Side-chain substitutions in a minibinder against a phage tail protein

The binder covers a face of β-strands, together with the loops at its margins, on a tail protein from an unclassified Caudoviricetes virus. This surface mixes aliphatic side chains with serines and acidic residues. The binder is a helical protein of 87 residues and meets the target mainly through its third and fourth helices. All structures and outcomes below come from a computational model and, though plausible, have not been checked by measurement.

Target sequence, possibly one domain of the protein: METKVKFVEMMSRLLDTDNIYYEMIPEDNKIFPAFAYIFDDQQSTNEIKGSPQNQLILVSFDIATKSVDDLDAIQCKLLSLSGKRNRWFQLVQVVSQADGGTNIETQGDIVTALASITLYS

Starting binder sequence: SAEARLAEAQARRDALKARLADDPEFQELKKSVNFKVFMLKINHFLGRLEASTDPAERDWLARYTEKIIRAFIRFIKEKLLPGEANQ

Predicted starting complex, target first:
């Protein structure tokens, strides 16, 4: 719970938006960019004796935008977090990104993408 | 095993898609931004799983991908089969 709040606050501040949702974007959403996230529900604490481990948390972060230029800007902002400590997490890693491409058949020509993010708390 | 549970989830997804293959409402649902994002995520994480040789990484990828697939199934059921969405 605390981790989800920290992540949403971090992303809201980075991307200057509240349009960030758990699991999926509302189907009636008309505002872009819009984002969704899914956490790994199981946080494993490594029980290696004499060597406590930080919690490793996986998050998929979904991006829906109206333009490739907006997507590029968002991806640059995400990469600016990568490999760094900040006020919310000891380390954020943007492990991979995947572009979904443009769907001309959807209203507004929405561009989709995914960022796979690892959080070390 | 996490990979066995993932395989079961994939089979349930495939059965659901086959059941709905000729449904016009399903063809319309495929245009949803969320439908496309779910497909992107599932394909991406399955690809990562296929490429991974680390048993610990494979375990969490399998568990995580299963979670995404079950969310996708719920999404489809809530839209097209509301009497079944909570089953």
């Amino acid at each position: 719970m605390e981790t989800k709040v920290k992540f949403v606050e971090m992303m809201s501040r980075l991307l200057d938006t509240d349009n960030i949702y758990y699991e999926m974007i509302p189907e009636d959403n008309k505002i872009f960019p819009a984002f969704a996230y899914i956490f790994d529900d199981q946080q494993s604490t490594n029980e290696i004796k004499g060597s406590p481990q930080n919690q490793l948390i996986l998050v998929s972060f979904d991006i829906a935008t109206k333009s490739v230029d907006d997507l590029d800007a968002i991806q640059c902002k995400l990469l600016s977090l990568s490999g760094k400590r900040n006020r919310w997490f000891q380390l954020v890693q943007v492990v991979s990104q995947a572009d979904g491409g443009t769907n001309i058949e959807t209203q507004g020509d929405i561009v989709t993408a995914l960022a796979s993010i690892t959080l070390y708390s | 095993s996490a990979e066995a549970r993932l395989a079961e989830a994939q089979a349930r997804r495939d059965a659901l898609k086959a059941r709905l293959a000729d449904d016009p409402e399903f063809q319309e649902l495929k245009k949803s931004v969320n439908f496309k994002v779910f497909m992107l995520k599932i394909n991406h994480f399955l690809g990562r799983l296929e490429a991974s040789t680390d048993p610990a990484e494979r375990d969490w990828l399998a568990r995580y991908t299963e979670k995404i697939i079950r969310a996708f199934i719920r999404f489809i059921k809530e839209k097209l089969l509301p009497g079944e969405a909570n089953q």

Every substitution is in the binder. Each mutant is built on, and compared with, the current lead, which at first is the starting design.

1. F75Y comes out behind in the prediction. Both rings, in helix 4, lie against target M24 and E27, and the tyrosine adds a hydrogen bond to E27. Binder S32 loses its own bond to that glutamate, so the hydroxyl may only exchange one interaction for another.

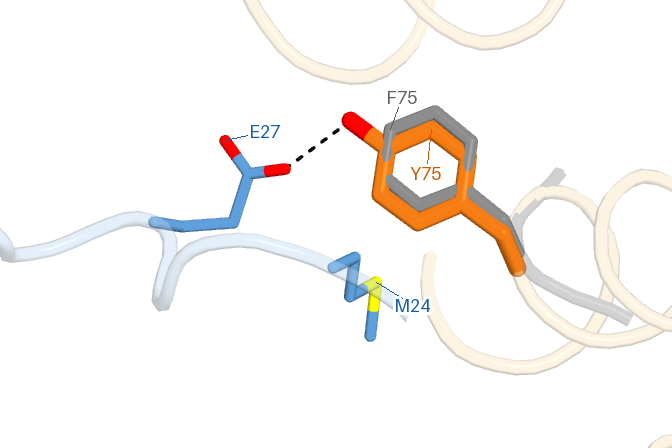
F75Y beside target M24 and E27, with the old side chain in gray, the new one in orange and target residues in blue. Dashes in these pictures mark polar contacts in a single prediction; the description keeps to bonds found in a majority of the models.

2. L16V/E25D leaves predicted affinity essentially unchanged. These positions, in helices 1 and 2, make no lasting contact with the target before or after, which probably explains why conservative changes are tolerated. The lead is kept.

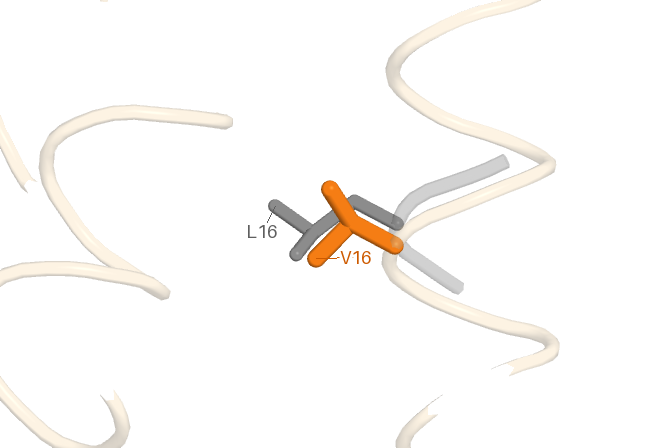
L16V, with no target residue near enough to be drawn.

3. K41F is predicted to destabilize the complex severely. In the lead, this helix 3 lysine rests against target L114 and forms a salt bridge with target D62. The mutant cannot be placed reliably on the target, so its contacts are unknown, but a rigid ring may not fit where a flexible chain does.

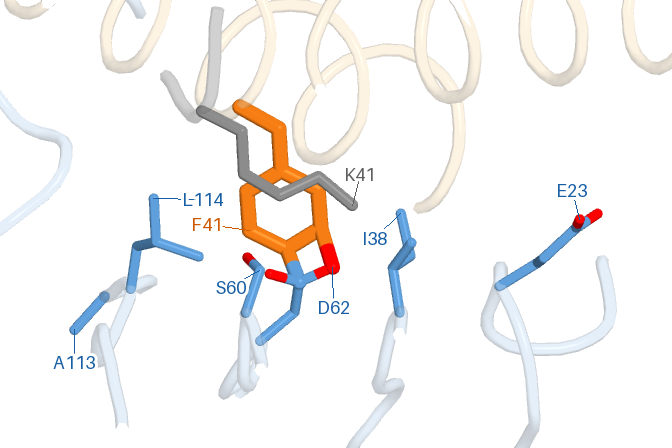
K41F with target E23, I38, S60, D62, A113 and L114.

4. With F38L, predicted binding is weaker. The helix 3 phenylalanine lies against target M24, whereas leucine only grazes it, and binder H44 and F45 also lose contacts along the strands. Methionine pairs well with aromatic rings, and the smaller side chain appears to be a poor replacement.

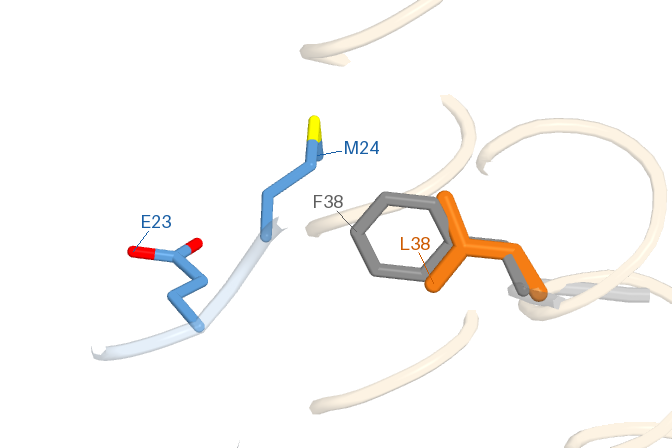
F38L near target E23 and M24.

5. V37A comes out ahead in the prediction and becomes the current lead. Alanine, in helix 3, keeps the contact with target D62 but gives up target T112, while binder L40 gains target A98. The contacts alone do not explain the gain. A methyl group may let the helix settle more closely, and alanine also favors helices more than valine does.

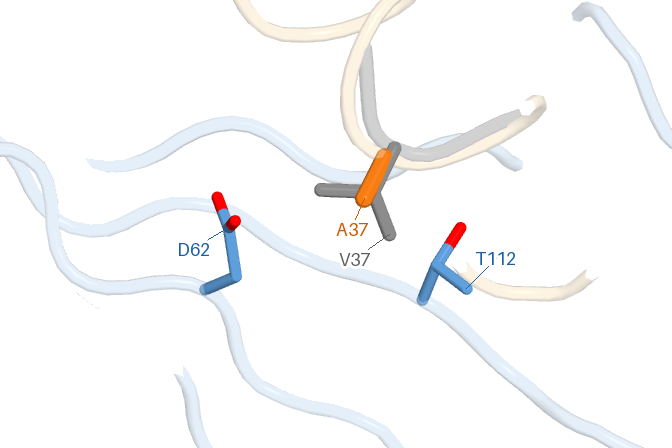
V37A beside target D62 and T112.

6. For L40M/K67R, predicted affinity falls sharply. Methionine in helix 3 retains target A113 and L114 but loses the leucine's contacts with A98 and D99. Arginine in helix 4 preserves the lysine's bonds to target D41 and the F39 backbone, yet leaves target I38 and brings its positive charge near target K4. Poorer packing and repulsion could both contribute.

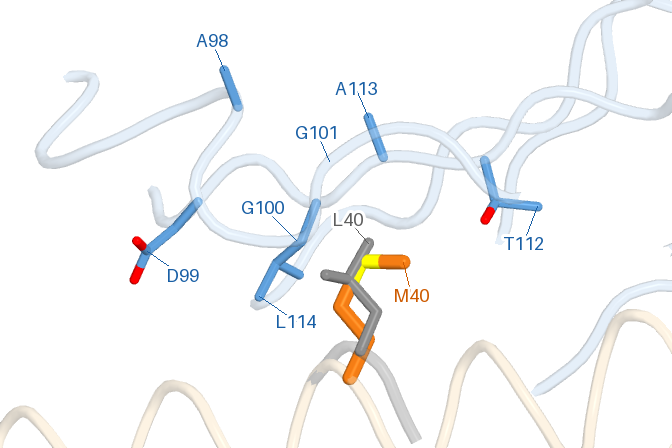
L40M with target A98, D99, G100, G101, T112, A113 and L114.

7. F75A is inferior by the score. Alanine still reaches target M24 but not E27, and binder Y64 loses contact with target I38. A methyl group probably leaves too much of the ring's space empty.

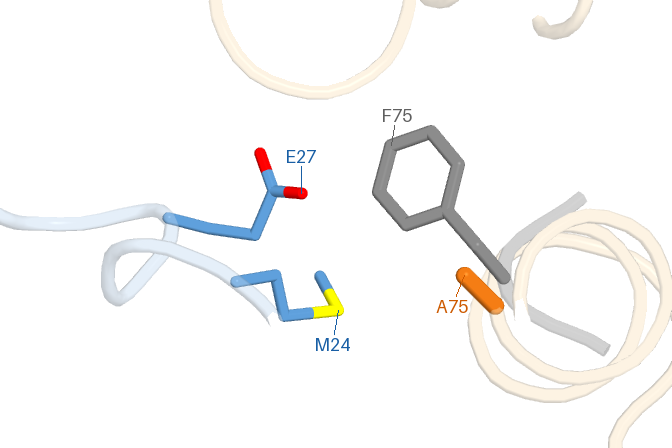
F75A beside target M24 and E27.

8. K36Q/Y64F is predicted to stabilize the complex and is carried forward. In helix 3, glutamine only brushes target T106 and Q107, where lysine lay against T106. In helix 4, phenylalanine gives up the tyrosine's hydrogen bonds to target S60 and the I38 backbone, but keeps its packing against target I38, D40, L58 and S60 and adds F39 and V59. A nonpolar ring plausibly suits this partly hydrophobic patch, although neither substitution is tested alone.

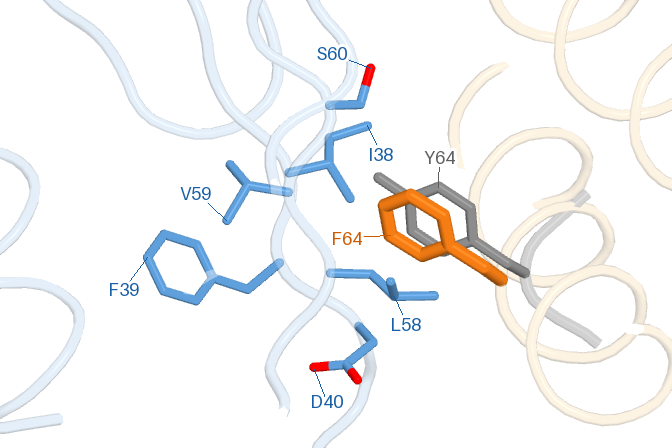
Y64F among target I38, F39, D40, L58, V59 and S60.

9. K41M comes out level in the prediction, and the lead retains lysine. Methionine cannot form the salt bridge with target D62, but it stays against D62 and L114 and extends to target I38 and S60. Added packing apparently offsets the lost ion pair. Taken with K41F, this suggests that a long, flexible shape matters more here than charge.

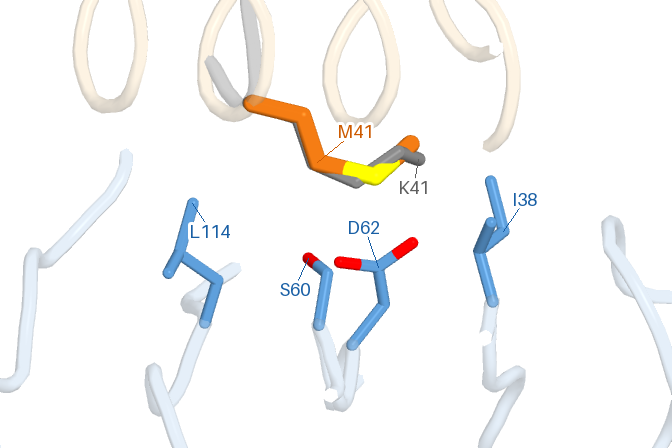
K41M with target I38, S60, D62 and L114.

10. Predicted binding is weaker for L40V/R48M. Valine makes only glancing contact with the target patch around A98, G100 and L114 that leucine covers. Further along helix 3, methionine cannot reproduce the arginine's hydrogen bond to target S116. Either loss could account for the result.

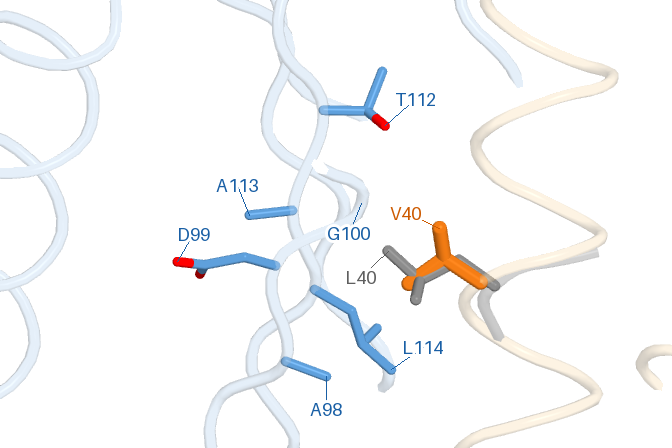
L40V with target A98, D99, G100, T112, A113 and L114.

11. With F45Y/W60R, predicted affinity rises, and this mutant takes over as the current lead. Tyrosine in helix 3 keeps the ring against target S60 and S116 and adds a hydrogen bond to S116. Arginine in helix 4 touches target L56 but drops the tryptophan's contact with L58, and binder K41 now reaches target S60. A hydroxyl suits a site lined with serines, though the arginine may share the credit.

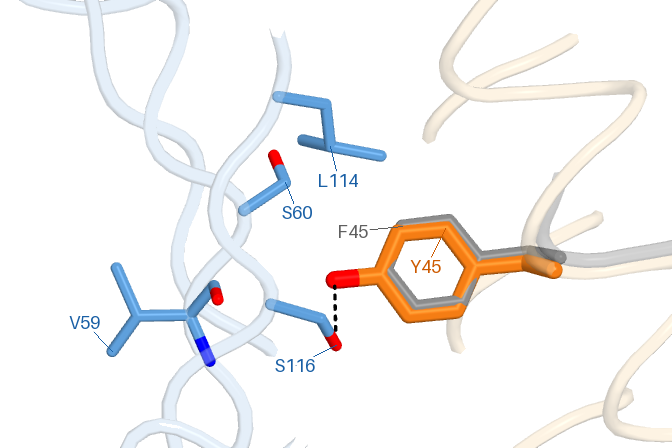
F45Y with target V59, S60, L114 and S116.

12. N34Y/K41N falls far behind in the prediction. In the lead, N34 of helix 3 hydrogen-bonds to target E27 and the I25 backbone, while K41 pairs with target D62. The model finds no dependable arrangement for the mutant complex. Tyrosine may be too bulky for the first site and asparagine too short for the second.

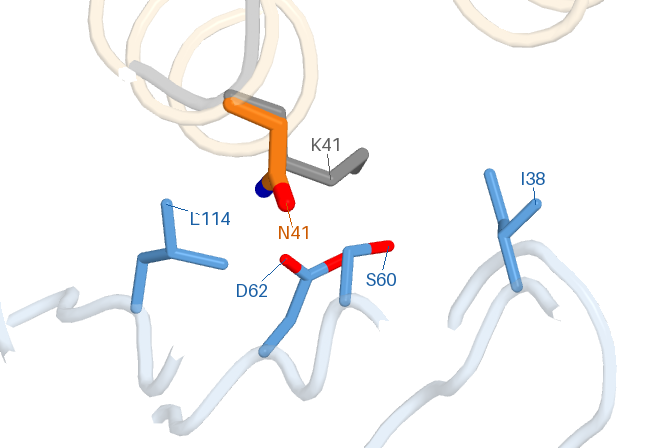
K41N, with the mutant laid onto the earlier design's pose, near target I38, S60, D62 and L114.

13. N34W is predicted to destabilize the complex. Tryptophan lies against target M24, I25, E27 and A64 but makes none of the asparagine's hydrogen bonds. Binder A37 also parts from target D62, and binder L40 from target D99 and G100. The large ring seems to disturb the seating of helix 3, where a small amide fits the target loop.

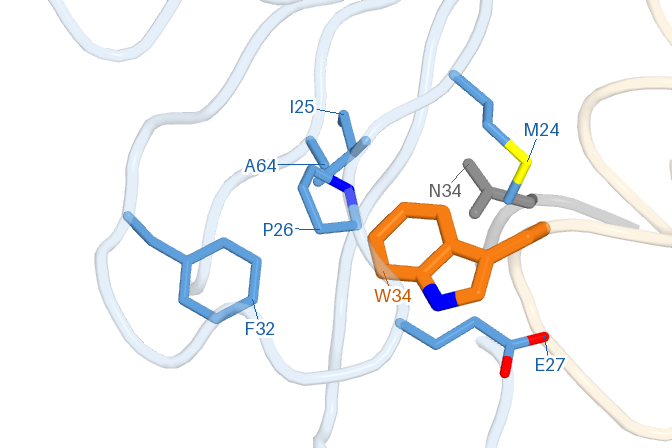
N34W with target M24, I25, P26, E27, F32 and A64.

14. K31I makes no appreciable difference to predicted binding and is not adopted. Both side chains, in helix 2, touch target E105. The lysine forms no salt bridge with that glutamate, so its charge probably contributes little.

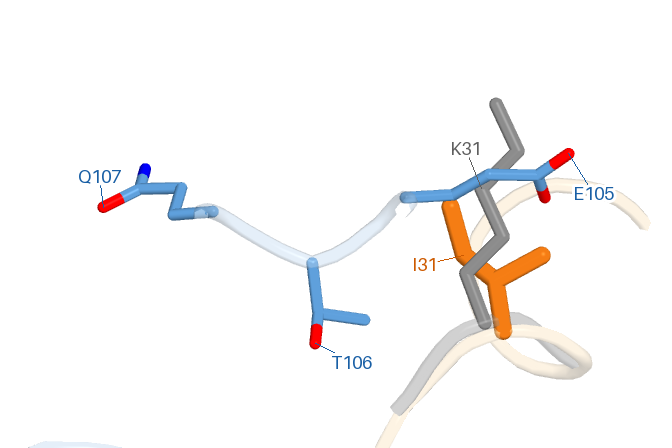
K31I near target E105, T106 and Q107.

15. V33T/F64N is markedly inferior by the score. In helix 3, threonine hydrogen-bonds to target Q107, as the valine backbone does, but loses the nonpolar contact with target I110. Asparagine at 64 keeps only target L58 from the broad patch beneath the phenylalanine. Binder R63 gains a salt bridge with target D40, which evidently does not compensate. Lost hydrophobic packing at one or both sites is the likely cause.

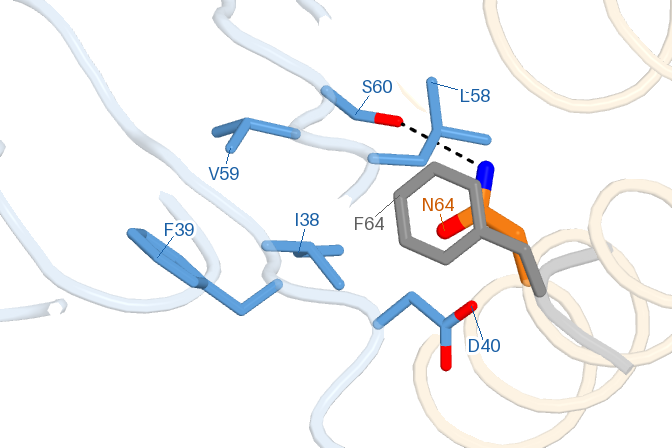
F64N among target I38, F39, D40, L58, V59 and S60.

16. K31R/F75V is about equal to the current lead by the score and does not replace it. Arginine leaves target E105 and only skims I104, while valine maintains the contact with target M24. By this stage F75 no longer touches target E27, so a medium-sized hydrophobic residue may suffice, although the two substitutions could mask each other.

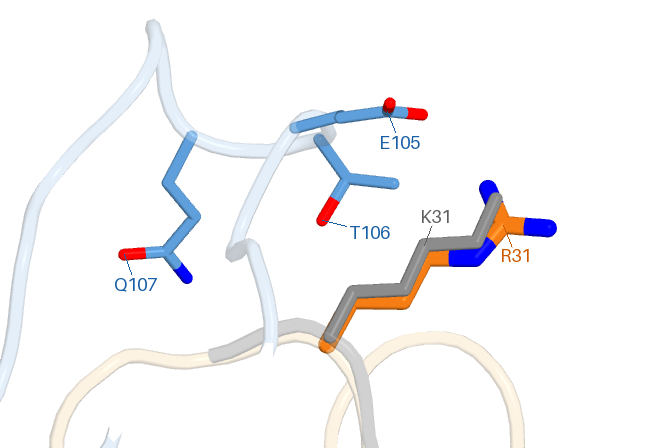
K31R near target E105, T106 and Q107.

17. Predicted binding is much weaker with Q36W/R63H. In the lead, Q36 lies against target E105, and R63 of helix 4 makes only slight contact with target N46. The mutant's position on the target is too uncertain to interpret. Such modest contacts do not explain so large an effect, though tryptophan might crowd the target loop.

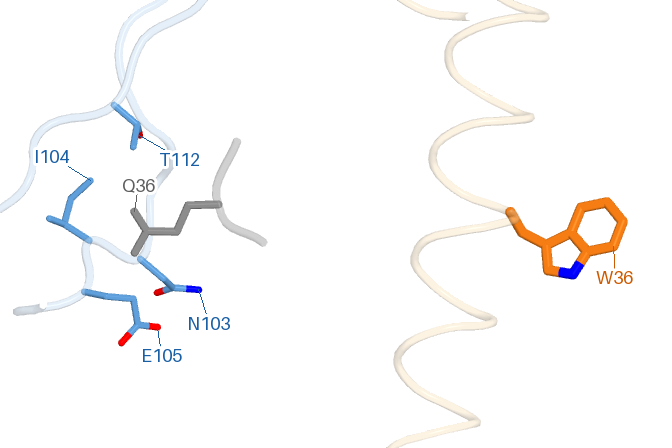
Q36W, with the mutant laid onto the earlier design's pose, near target N103, I104, E105 and T112.

18. With F38G/F64Q, predicted affinity drops steeply. Glycine abandons target M24 and may also loosen helix 3. Glutamine hydrogen-bonds to the backbone of target I38 and D40, but its packing shrinks to D40 and L58. New polar bonds appear not to repay the removal of both rings.

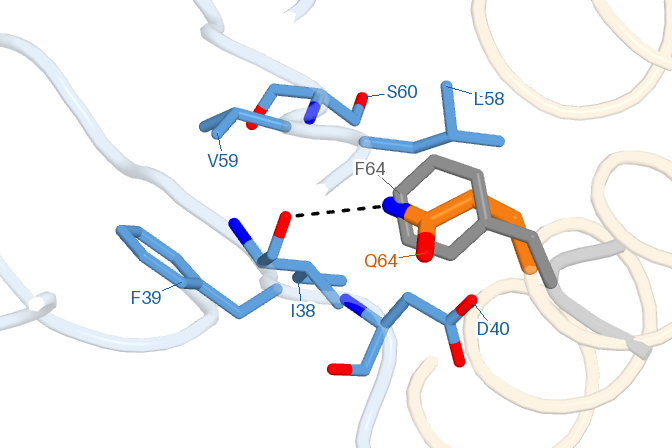
F64Q among target I38, F39, D40, L58, V59 and S60.

19. K41Y/R60W comes out far behind in the prediction. Tyrosine touches target I38, D62 and L114 but lacks the salt bridge, and binder A37, L40 and F64 each lose contacts. The restored tryptophan meets target L58 instead of L56. The result agrees with K41F in suggesting that a ring is unsuitable at 41, although reversing W60R may add to the cost.

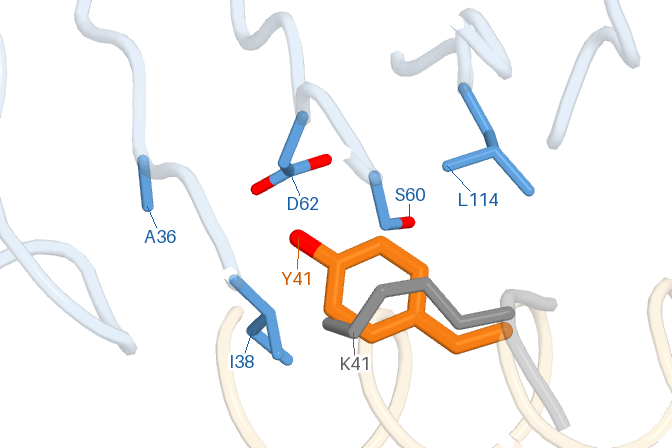
K41Y with target A36, I38, S60, D62 and L114.

The best design overall is mutant 11, which carries K36Q/V37A/F45Y/W60R/Y64F. Its predicted binding is much stronger than that of the starting design, and its interface is modelled with confidence.

Final binder sequence: SAEARLAEAQARRDALKARLADDPEFQELKKSVNFQAFMLKINHYLGRLEASTDPAERDRLARFTEKIIRAFIRFIKEKLLPGEANQ

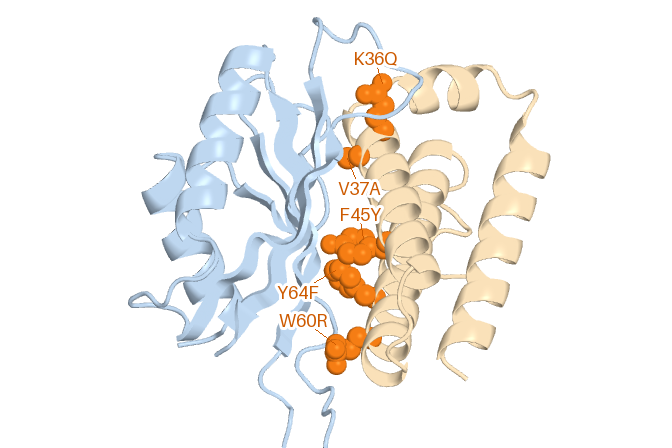
The final complex, with the target in pale blue, the binder in pale orange and the side chains that differ from the start as orange spheres.

Against this target, the predictions favor a closely fitting helix 3 supported by nonpolar packing from helix 4. In helix 3, they prefer asparagine at 34 for hydrogen bonds to target I25 and E27, a small alanine at 37, and phenylalanine at 38 against target M24. Position 41 takes a long, flexible residue, lysine or methionine, beside target D62 and L114. Evidence from paired substitutions also supports leucine at 40 over the target's A98 and L114 patch, and hydrogen-bonding tyrosine and arginine at 45 and 48 facing target S116.

In helix 4, the predictions favor phenylalanine at 64 across the target strands bearing I38 and L58, and a hydrophobic residue larger than alanine at 75. The best design also has K67 and R74 paired with target D41 and E23, and carries Q36 and R60, though none of these is tested alone. Positions 16, 25 and 31 appear tolerant. The predictions argue against aromatic rings at 34 and 41, smaller residues at 38, and polar amides at 64, and they suggest that an added hydrogen bond is most useful when the surrounding packing is preserved.